# Reading a minibinder interface: zinc uptake regulation protein

The target is the zinc uptake regulation protein from Cardiobacteriaceae, or possibly one domain of it: MNDSEIQAVLRAAEVHCQQKKAKLTPSRRLILSLVLQHKEDVIKAYDILDDLRKIKKTAAPPTVYRALDFLVSVGILHRADALNGYIFCQHFHQNHVSIIVNCTSCGRIEEILAENIREQLVNFCTKNGFALETAAPVVFSGICRHCQS

The starting design is a 74-residue minibinder: SRDRLFDRFEDFQRRYDPDHDPAQYERMRRRVRRGDPFAKQRFRDELHYLYEKGALPDPDDLEFYRRLDRLLRQ

Backbone model:
């Protein structure tokens, strides 16, 4: 993602937060910019901390984790507990819960918008007495087309 | 005792984090007790930061660090 694209996402994120009656503070905006510059699809909190420390040498983990918690709460990030990290939501304006597929061979992440499948999963879990969190993505691990051989 | 380790860890966080949120801490503490790998890694990151910045100068603080680090690595 180039600098122009990053600035466009940051502007869209500010508008999105305002619509949810929340604020993308300078600290939250800075951490989101570091997330958007991140080269790997799965973002680790300590990698963001390392990057932040290049700008603010005394940066602390609680600052990073609280900003990431905020970005998850407004739907800009997905927390992927199975991958021990975060994924940027390309479609955060749509406010849809997605299916995330992770290639265990190359680490590629794809987001699939699959409302019908999500509804079926919610219904099955509810039928069995388990209420799914609506903001959490469903994560599957497998082998992508390029790694199948 | 594990409760004493987590109480002491919160004391350090209150001292070194002006934005400390006790309710958020308690939620993460409960997740750690259940063995949640994400919550455990988050606490390990925060604990290691205290060590790196020299916030644990006394021998008793170092023993606290070692005990909590061991518990979080399970």
């Amino acid at each position: 993602m180039n600098d122009s694209e990053i600035q466009a996402v940051l502007r869209a994120a500010e508008v999105h937060c305002q619509q949810k009656k929340a604020k993308l503070t300078p600290s939250r905006r800075l951490i989101l910019s570091l997330v958007l510059q991140h080269k790997e699809d799965v973002i680790k909190a300590y990698d963001i901390l390392d990057d932040l420390r290049k700008i603010k040498k005394t940066a602390a983990p609680p600052t990073v984790y609280r900003a990431l918690d905020f970005l998850v709460s407004v739907g800009i990030l997905h927390r992927a507990d199975a991958l021990n990290g975060y994924i940027f939501c390309q479609h955060f304006h749509q406010n849809h819960v997605s299916i995330i597929v992770n290639c265990t061979s190359c680490g590629r992440i794809e987001e699939i918008l699959a409302e019908n499948i999500r509804e079926q999963l919610v219904n099955f879990c509810t039928k069995n007495g388990f209420a799914l969190e609506t903001a959490a993505p469903v994560v599957f691990s497998g082998i992508c087309r390029h790694c199948q051989s | 005792s594990r409760d004493r380790l987590f109480d002491r860890f919160e004391d350090f966080q209150r001292r070194y984090d002006p934005d400390h949120d006790p309710a958020q801490y308690e939620r993460m503490r409960r997740r750690v007790r259940r063995g949640d790998p994400f919550a455990k890694q988050r606490f390990r990151d925060e604990l290691h930061y205290l060590y790196e910045k020299g916030a644990l100068p006394d021998p008793d603080d170092l023993e606290f660090y070692r005990r909590l680090d061991r518990l979080l690595r399970q």

On the target, the site includes the helical residues Y46, R53, P61, P62, Y65, R66, D69 and D81, the strand residues R79, A80, N84, G85 and Y86, and the loop residues T58 and A60. It offers rings for packing and charges of both signs.

All structures and outcomes here come from computation, not from an assay. Each mutant is built on the running best and compared with it. Substituted residues always belong to the binder, and their contact partners to the target.

## 1. Q24E and F38M

Q24 lies in binder helix 2 and F38 in helix 3. Neither has defined contacts, since the starting design cannot be placed reliably. Were the binder to take on both substitutions, the predicted result would be improved binding.

E24 forms a salt bridge with target R66, despite the like charge of D69 nearby. M38 rests against target R79, D81, N84, G85 and Y86. Charge pairing and a flexible, nonpolar side chain may both help, but their effects cannot be separated. This mutant becomes the running best.

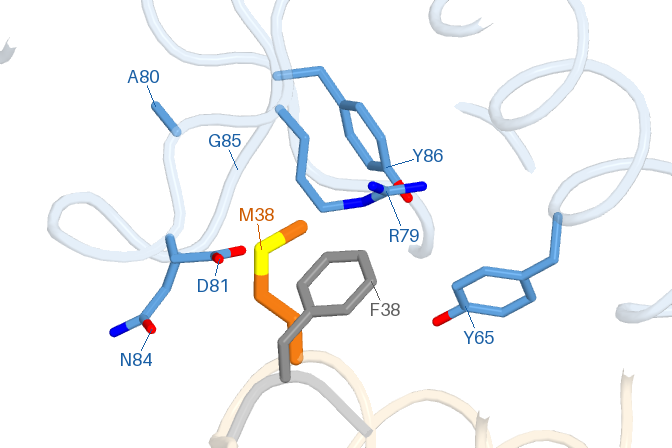
F38M beside target R79, D81, N84, G85 and Y86, with the old side chain gray, the new one orange and target residues blue. Dashes in these pictures mark polar contacts in a single prediction; the text goes by what most predictions agree on, which may be fewer bonds.

## 2. D19E and M38Y

D19, in a loop, makes a backbone hydrogen bond to target R66, while M38 covers the patch from R79 to Y86. The computed effect of this pair on binding is about neutral.

E19 only grazes R66. Y38 leans on target Y65 and R79 and hydrogen-bonds to D69 and Y86, so gains may offset losses. Neither substitution is kept.

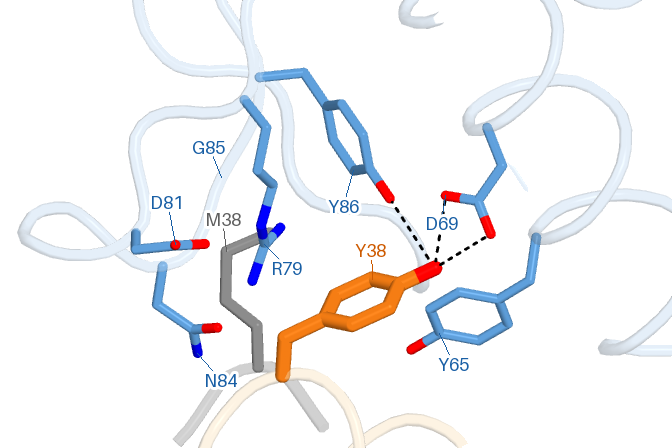
M38Y with target Y65, D69, R79 and Y86.

## 3. D45N

D45, in helix 3, lies against target P61 and Y65 and hydrogen-bonds to the latter. The D45N form is predicted to grip the target far less tightly.

The binder no longer has a reliable placement. Asparagine keeps aspartate's shape while dropping its charge, but there are no new contacts to explain so large a loss. D45 stays.

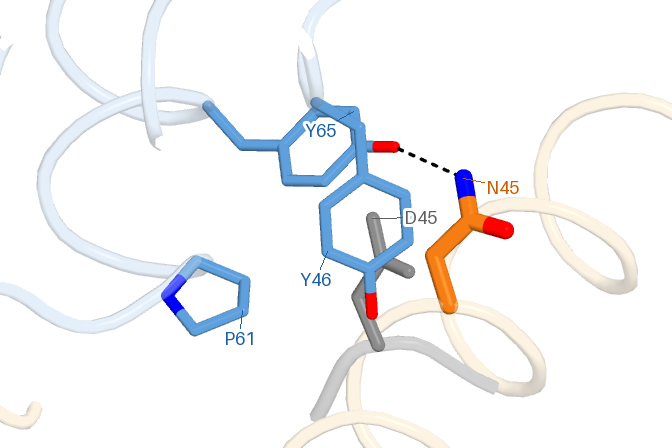
D45N with target Y46, P61 and Y65.

## 4. E46Y

Binder E46, in helix 3, touches target P62. The predicted verdict on E46Y is a roughly equivalent binder.

The tyrosine also touches P62, and binder Y49 now reaches it too. Binder D17, however, loses both P62 and its salt bridge with R66, while binder R42 moves away from R66's like charge. These shifts may cancel. The running best is unchanged.

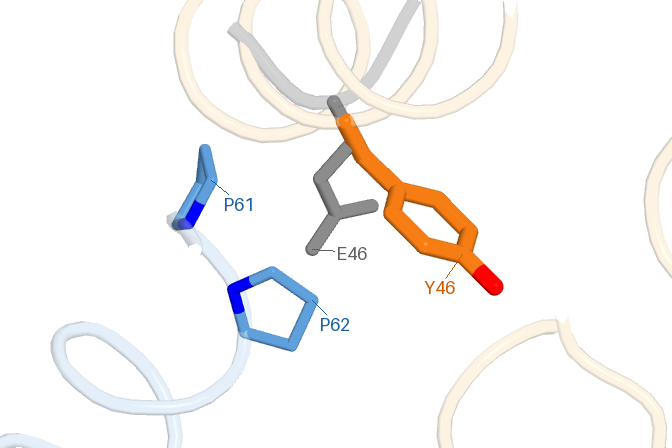
E46Y with target P61 and P62.

## 5. P57T

P57 sits in a binder loop and makes no lasting contact with the target. With P57T, binding is expected to increase.

Threonine makes none either, so contacts do not explain the gain. Removing proline's backbone constraint might let the loop settle differently. P57T is carried forward.

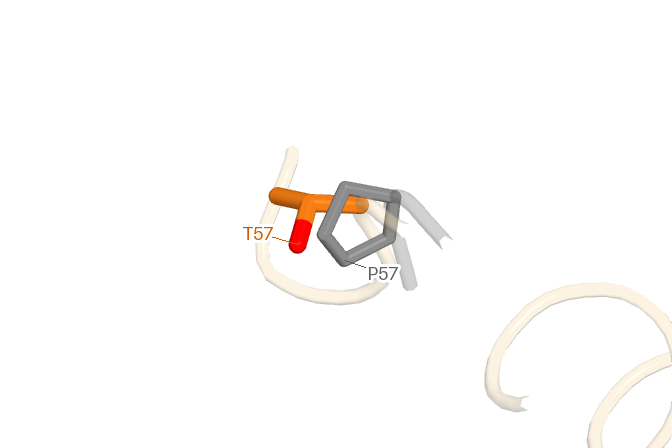
P57T, with no target residue close enough to draw.

## 6. Y49F

Y49, in helix 3, rests on target A60 and P61. Predicted binding with Y49F worsens.

Phenylalanine keeps both contacts. The missing hydroxyl may matter, although no lost hydrogen bond accounts for the result. Y49 stays.

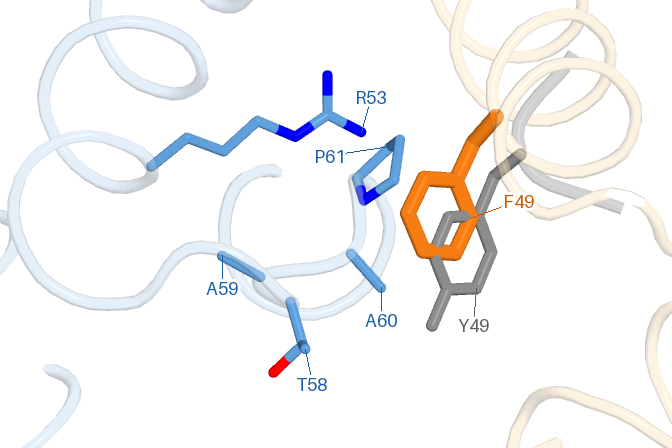
Y49F with target R53, A60 and P61.

## 7. E24A and Y49M

E24 pairs with target R66, close to D69, and Y49 covers A60 and P61. Were the binder to take on both substitutions, a large loss of binding would be expected.

The model cannot settle on a bound arrangement. Alanine cannot form the salt bridge and methionine has no ring, so either or both could be responsible. The mutant is dropped.

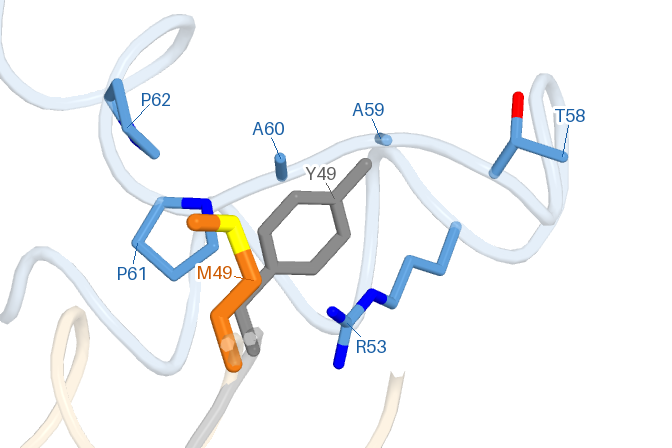
Y49M with target R53, A60, P61 and P62.

## 8. F6Y and E46Y

F6, in helix 1, has no persistent target contact, and binder E46 touches only P62. Judged against the running best, the computed effect of this pair is a large improvement.

Y6 remains off the interface, while binder Y46 now spans target P61, P62 and Y65. Aromatic rings pack well against prolines, which may contribute. Yet E46Y alone was neutral before P57T arrived, so the gain cannot be assigned to it alone. Both substitutions join the running best.

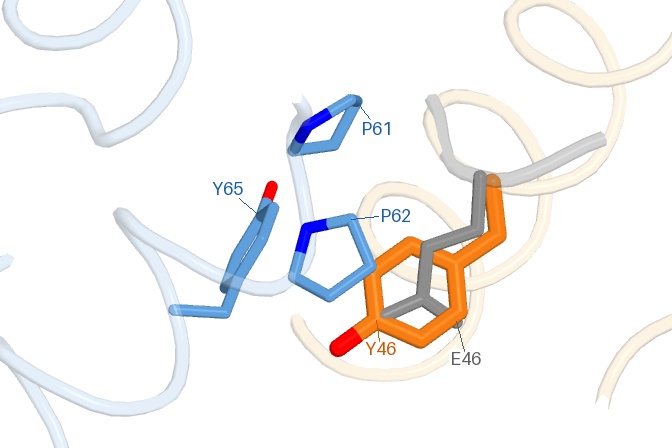
E46Y with target P61, P62 and Y65.

## 9. M38L and Y49D

M38 now contacts target R79, N84, G85 and Y86, and Y49 still covers A60 and P61. The doubly substituted form is predicted to hold the target less tightly.

L38 reaches only R79 and N84. D49 gains a salt bridge with target R53 and keeps P61, but loses A60. Binder D45 also trades P61 for target Y46. The new charge pair apparently cannot repay the lost packing, and neither substitution is kept.

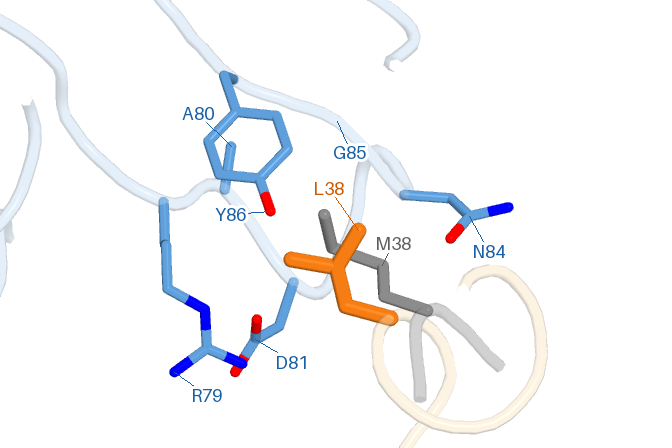
M38L with target R79, N84, G85 and Y86.

## 10. E26A

E26, in helix 2, makes no sustained contact with the target. For E26A, the computed verdict is an impaired binder.

Alanine makes none either, leaving the loss unexplained by contacts. An effect on the binder's own fold or charge is possible. E26 stays.

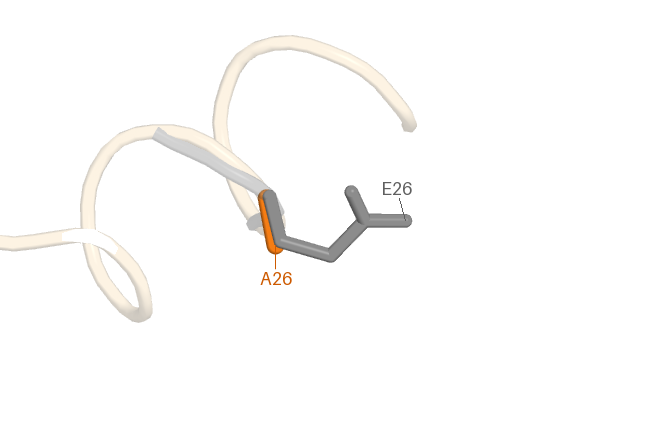
E26A, with no target residue within drawing range.

## 11. Q41R

Q41, in helix 3, just brushes target Y46 and Y65. Once Q41R is introduced, binding is expected to fall sharply.

No dependable placement remains. A longer, positively charged side chain may fit poorly beside these tyrosines, though no modelled contact shows this. Q41 stays.

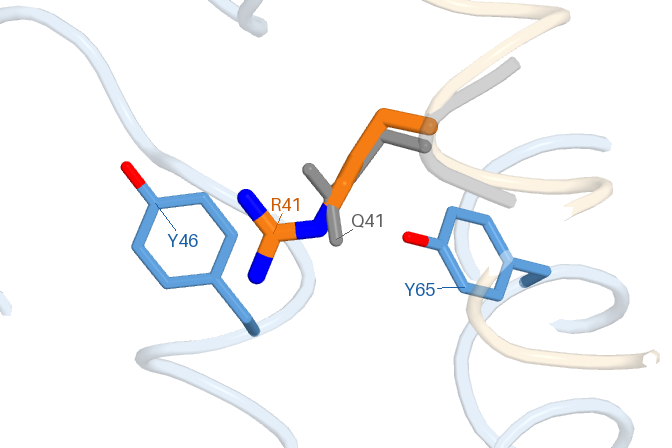
Q41R with target Y46 and Y65.

## 12. R8W and H48Q

Neither R8, in helix 1, nor H48, in helix 3, touches the target consistently. Predicted binding with R8W and H48Q worsens greatly.

The new residues also stay off the interface, so contacts give no explanation and neither can be singled out. Both are discarded.

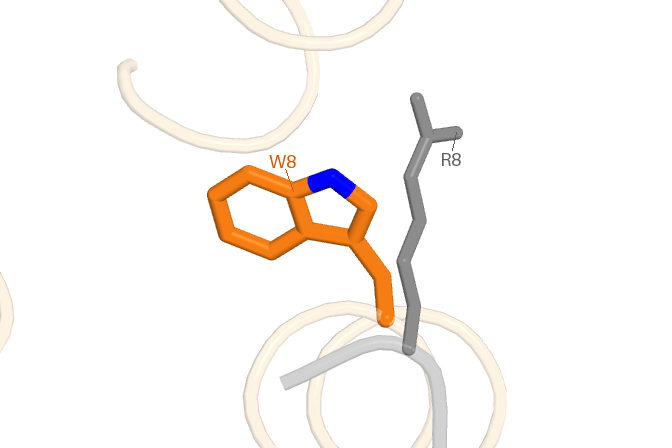
R8W, with no target residue near enough to show.

## 13. P37A

P37, in helix 3, lightly touches target N84. Were the binder to take on P37A, the model would expect weaker binding.

Alanine keeps that light touch, and binder M38 even adds target D81. Contacts do not explain the loss, but proline's rigidity may help shape the helix. P37 stays.

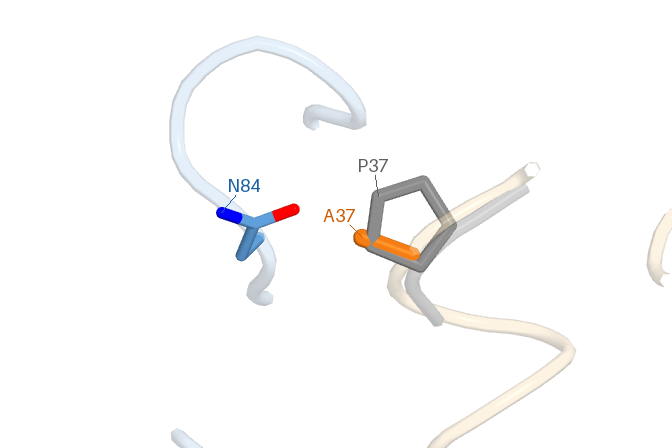
P37A with target N84.

## 14. D45L

D45 still rests against target P61 and Y65, with a hydrogen bond to Y65. The predicted effect of D45L on binding is about neutral.

Leucine contacts target Y46, P61 and Y65, and binder M38 adds D81. The hydrogen bond disappears, as do binder E24's salt bridge with R66 and binder Y46's contact with Y65. Extra nonpolar packing may compensate, something asparagine is less able to supply. The running best keeps D45.

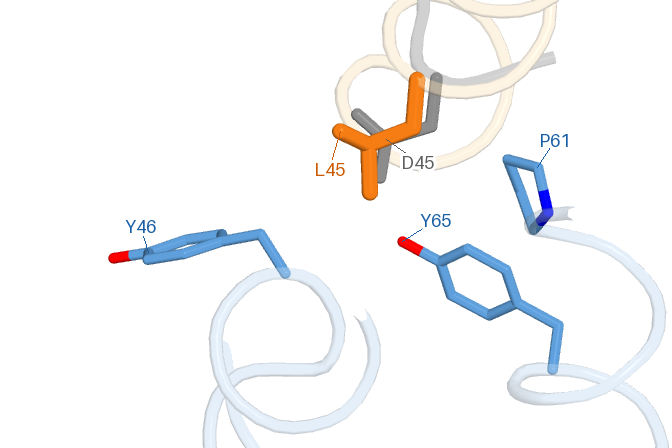
D45L with target Y46, P61 and Y65.

## 15. E10N and Y49F

E10, in helix 1, has no stable target contact, while Y49 lies over A60 and P61. This form of the binder is predicted to grip less tightly.

N10 stays clear of the target, and F49 adds R53 to its partners. Elsewhere, binder M38 gains D81, Q41 hydrogen-bonds to N84, D45 swaps P61 for target Y46, and D19 loses its bond to R66. The loss fits the earlier Y49F result, although E10N may contribute. Neither is kept.

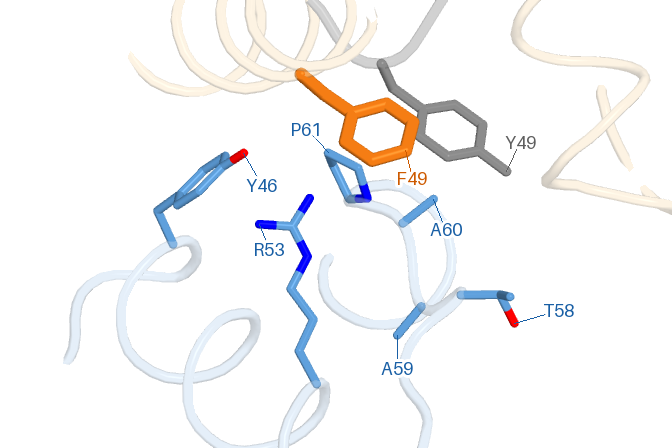
Y49F with target Y46, R53, A60 and P61.

## 16. D17W and M38I

D17, in a loop, touches target P62 and forms a salt bridge with R66. M38 covers R79, N84, G85 and Y86. The predicted verdict on this pair is a severely impaired binder.

Its position on the target becomes uncertain. Tryptophan removes a charge partner for R66, and branched isoleucine may lack methionine's reach, but their effects are not separated. Both are dropped.

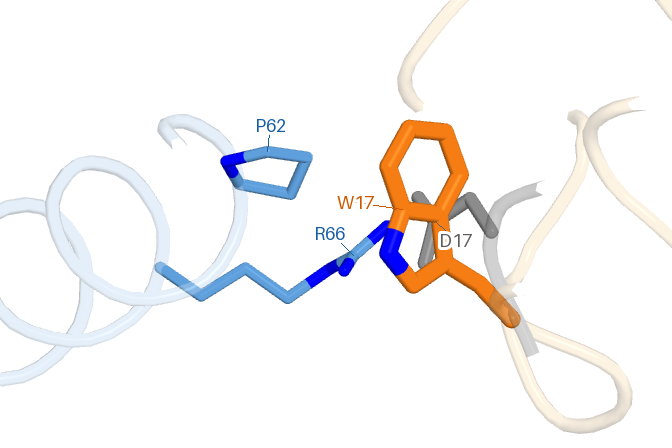
D17W with target P62 and R66, the mutant laid onto the earlier design's pose.

## 17. Y46M

Binder Y46 spans target P61, P62 and Y65. With Y46M, binding is expected to decrease steeply.

Methionine retains only P62, as glutamate did. In this running best, a broad ring seems better able to bridge all three residues. The tyrosine stays.

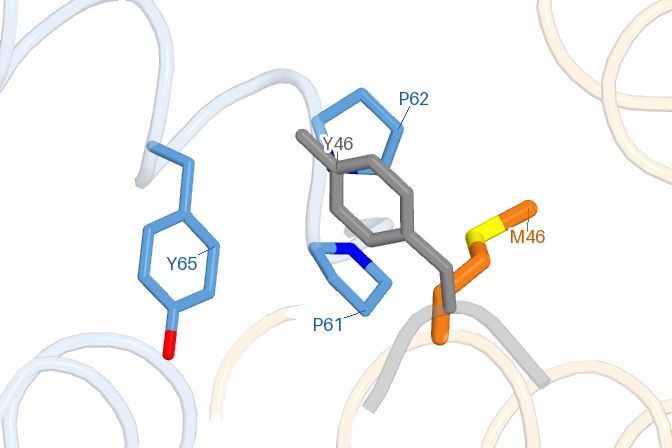
Y46M with target P61, P62 and Y65.

## 18. D17M and Y46F

D17 engages target P62 and R66, and binder Y46 covers P61, P62 and Y65. Computed binding with D17M and Y46F is far worse.

The binder adopts a different pose, in which F46 rests on the target's own Y46 and M17 merely grazes it. Losing the salt bridge, the hydroxyl or both may release the original arrangement. Neither substitution is kept.

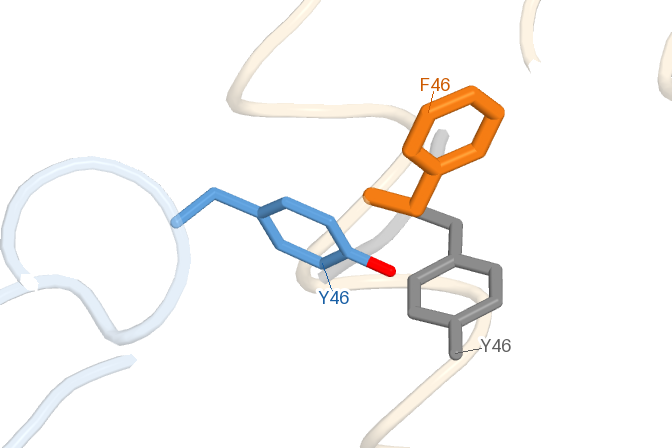
Y46F with target Y46, the old binder laid onto the new pose.

## What this target wants

The overall best is mutant 8, carrying F6Y, Q24E, F38M, E46Y and P57T. Its interface is modelled with confidence, and it is predicted to bind far better than the start.

Its sequence is: SRDRLYDRFEDFQRRYDPDHDPAEYERMRRRVRRGDPMAKQRFRDYLHYLYEKGALTDPDDLEFYRRLDRLLRQ

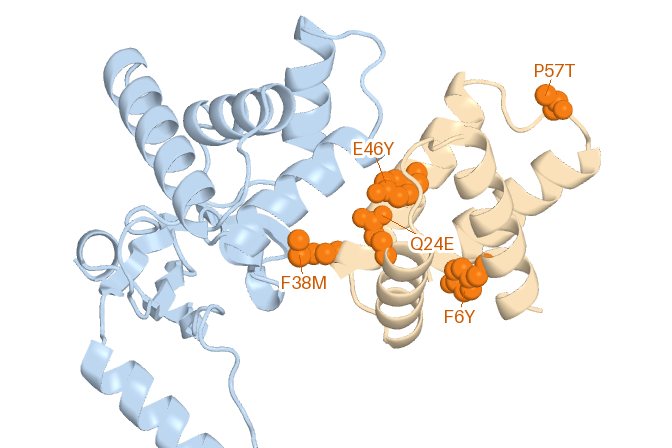
The final complex, with the target pale blue, the binder pale orange and side chains that differ from the start as orange spheres.

The predictions favor a binder whose helix 3 carries most of the packing. They favor tyrosines at binder positions 46 and 49 to cover target A60, P61, P62 and Y65, and a flexible methionine at 38 for R79, N84, G85 and Y86. At 45, aspartate hydrogen-bonds to Y65, though leucine does about as well.

Around this core, the favored design meets target R66 with acidic D17 and E24 and a backbone hydrogen bond from D19. Binder R42 pairs with target D69, and binder E52 with R53. These last two pairs are untested by substitution, as are the like-charge approaches of binder R31 to target R79 and binder D36 to target D81.

The predictions argue against asparagine at binder position 45, arginine at 41, methionine at 46 and phenylalanine at 49. Removing the acids at 17 or 24 also looks risky, though each was removed only alongside another substitution. Finally, positions with little or no contact still need care: the model prefers threonine at 57 and disfavors alanine at 26 and 37.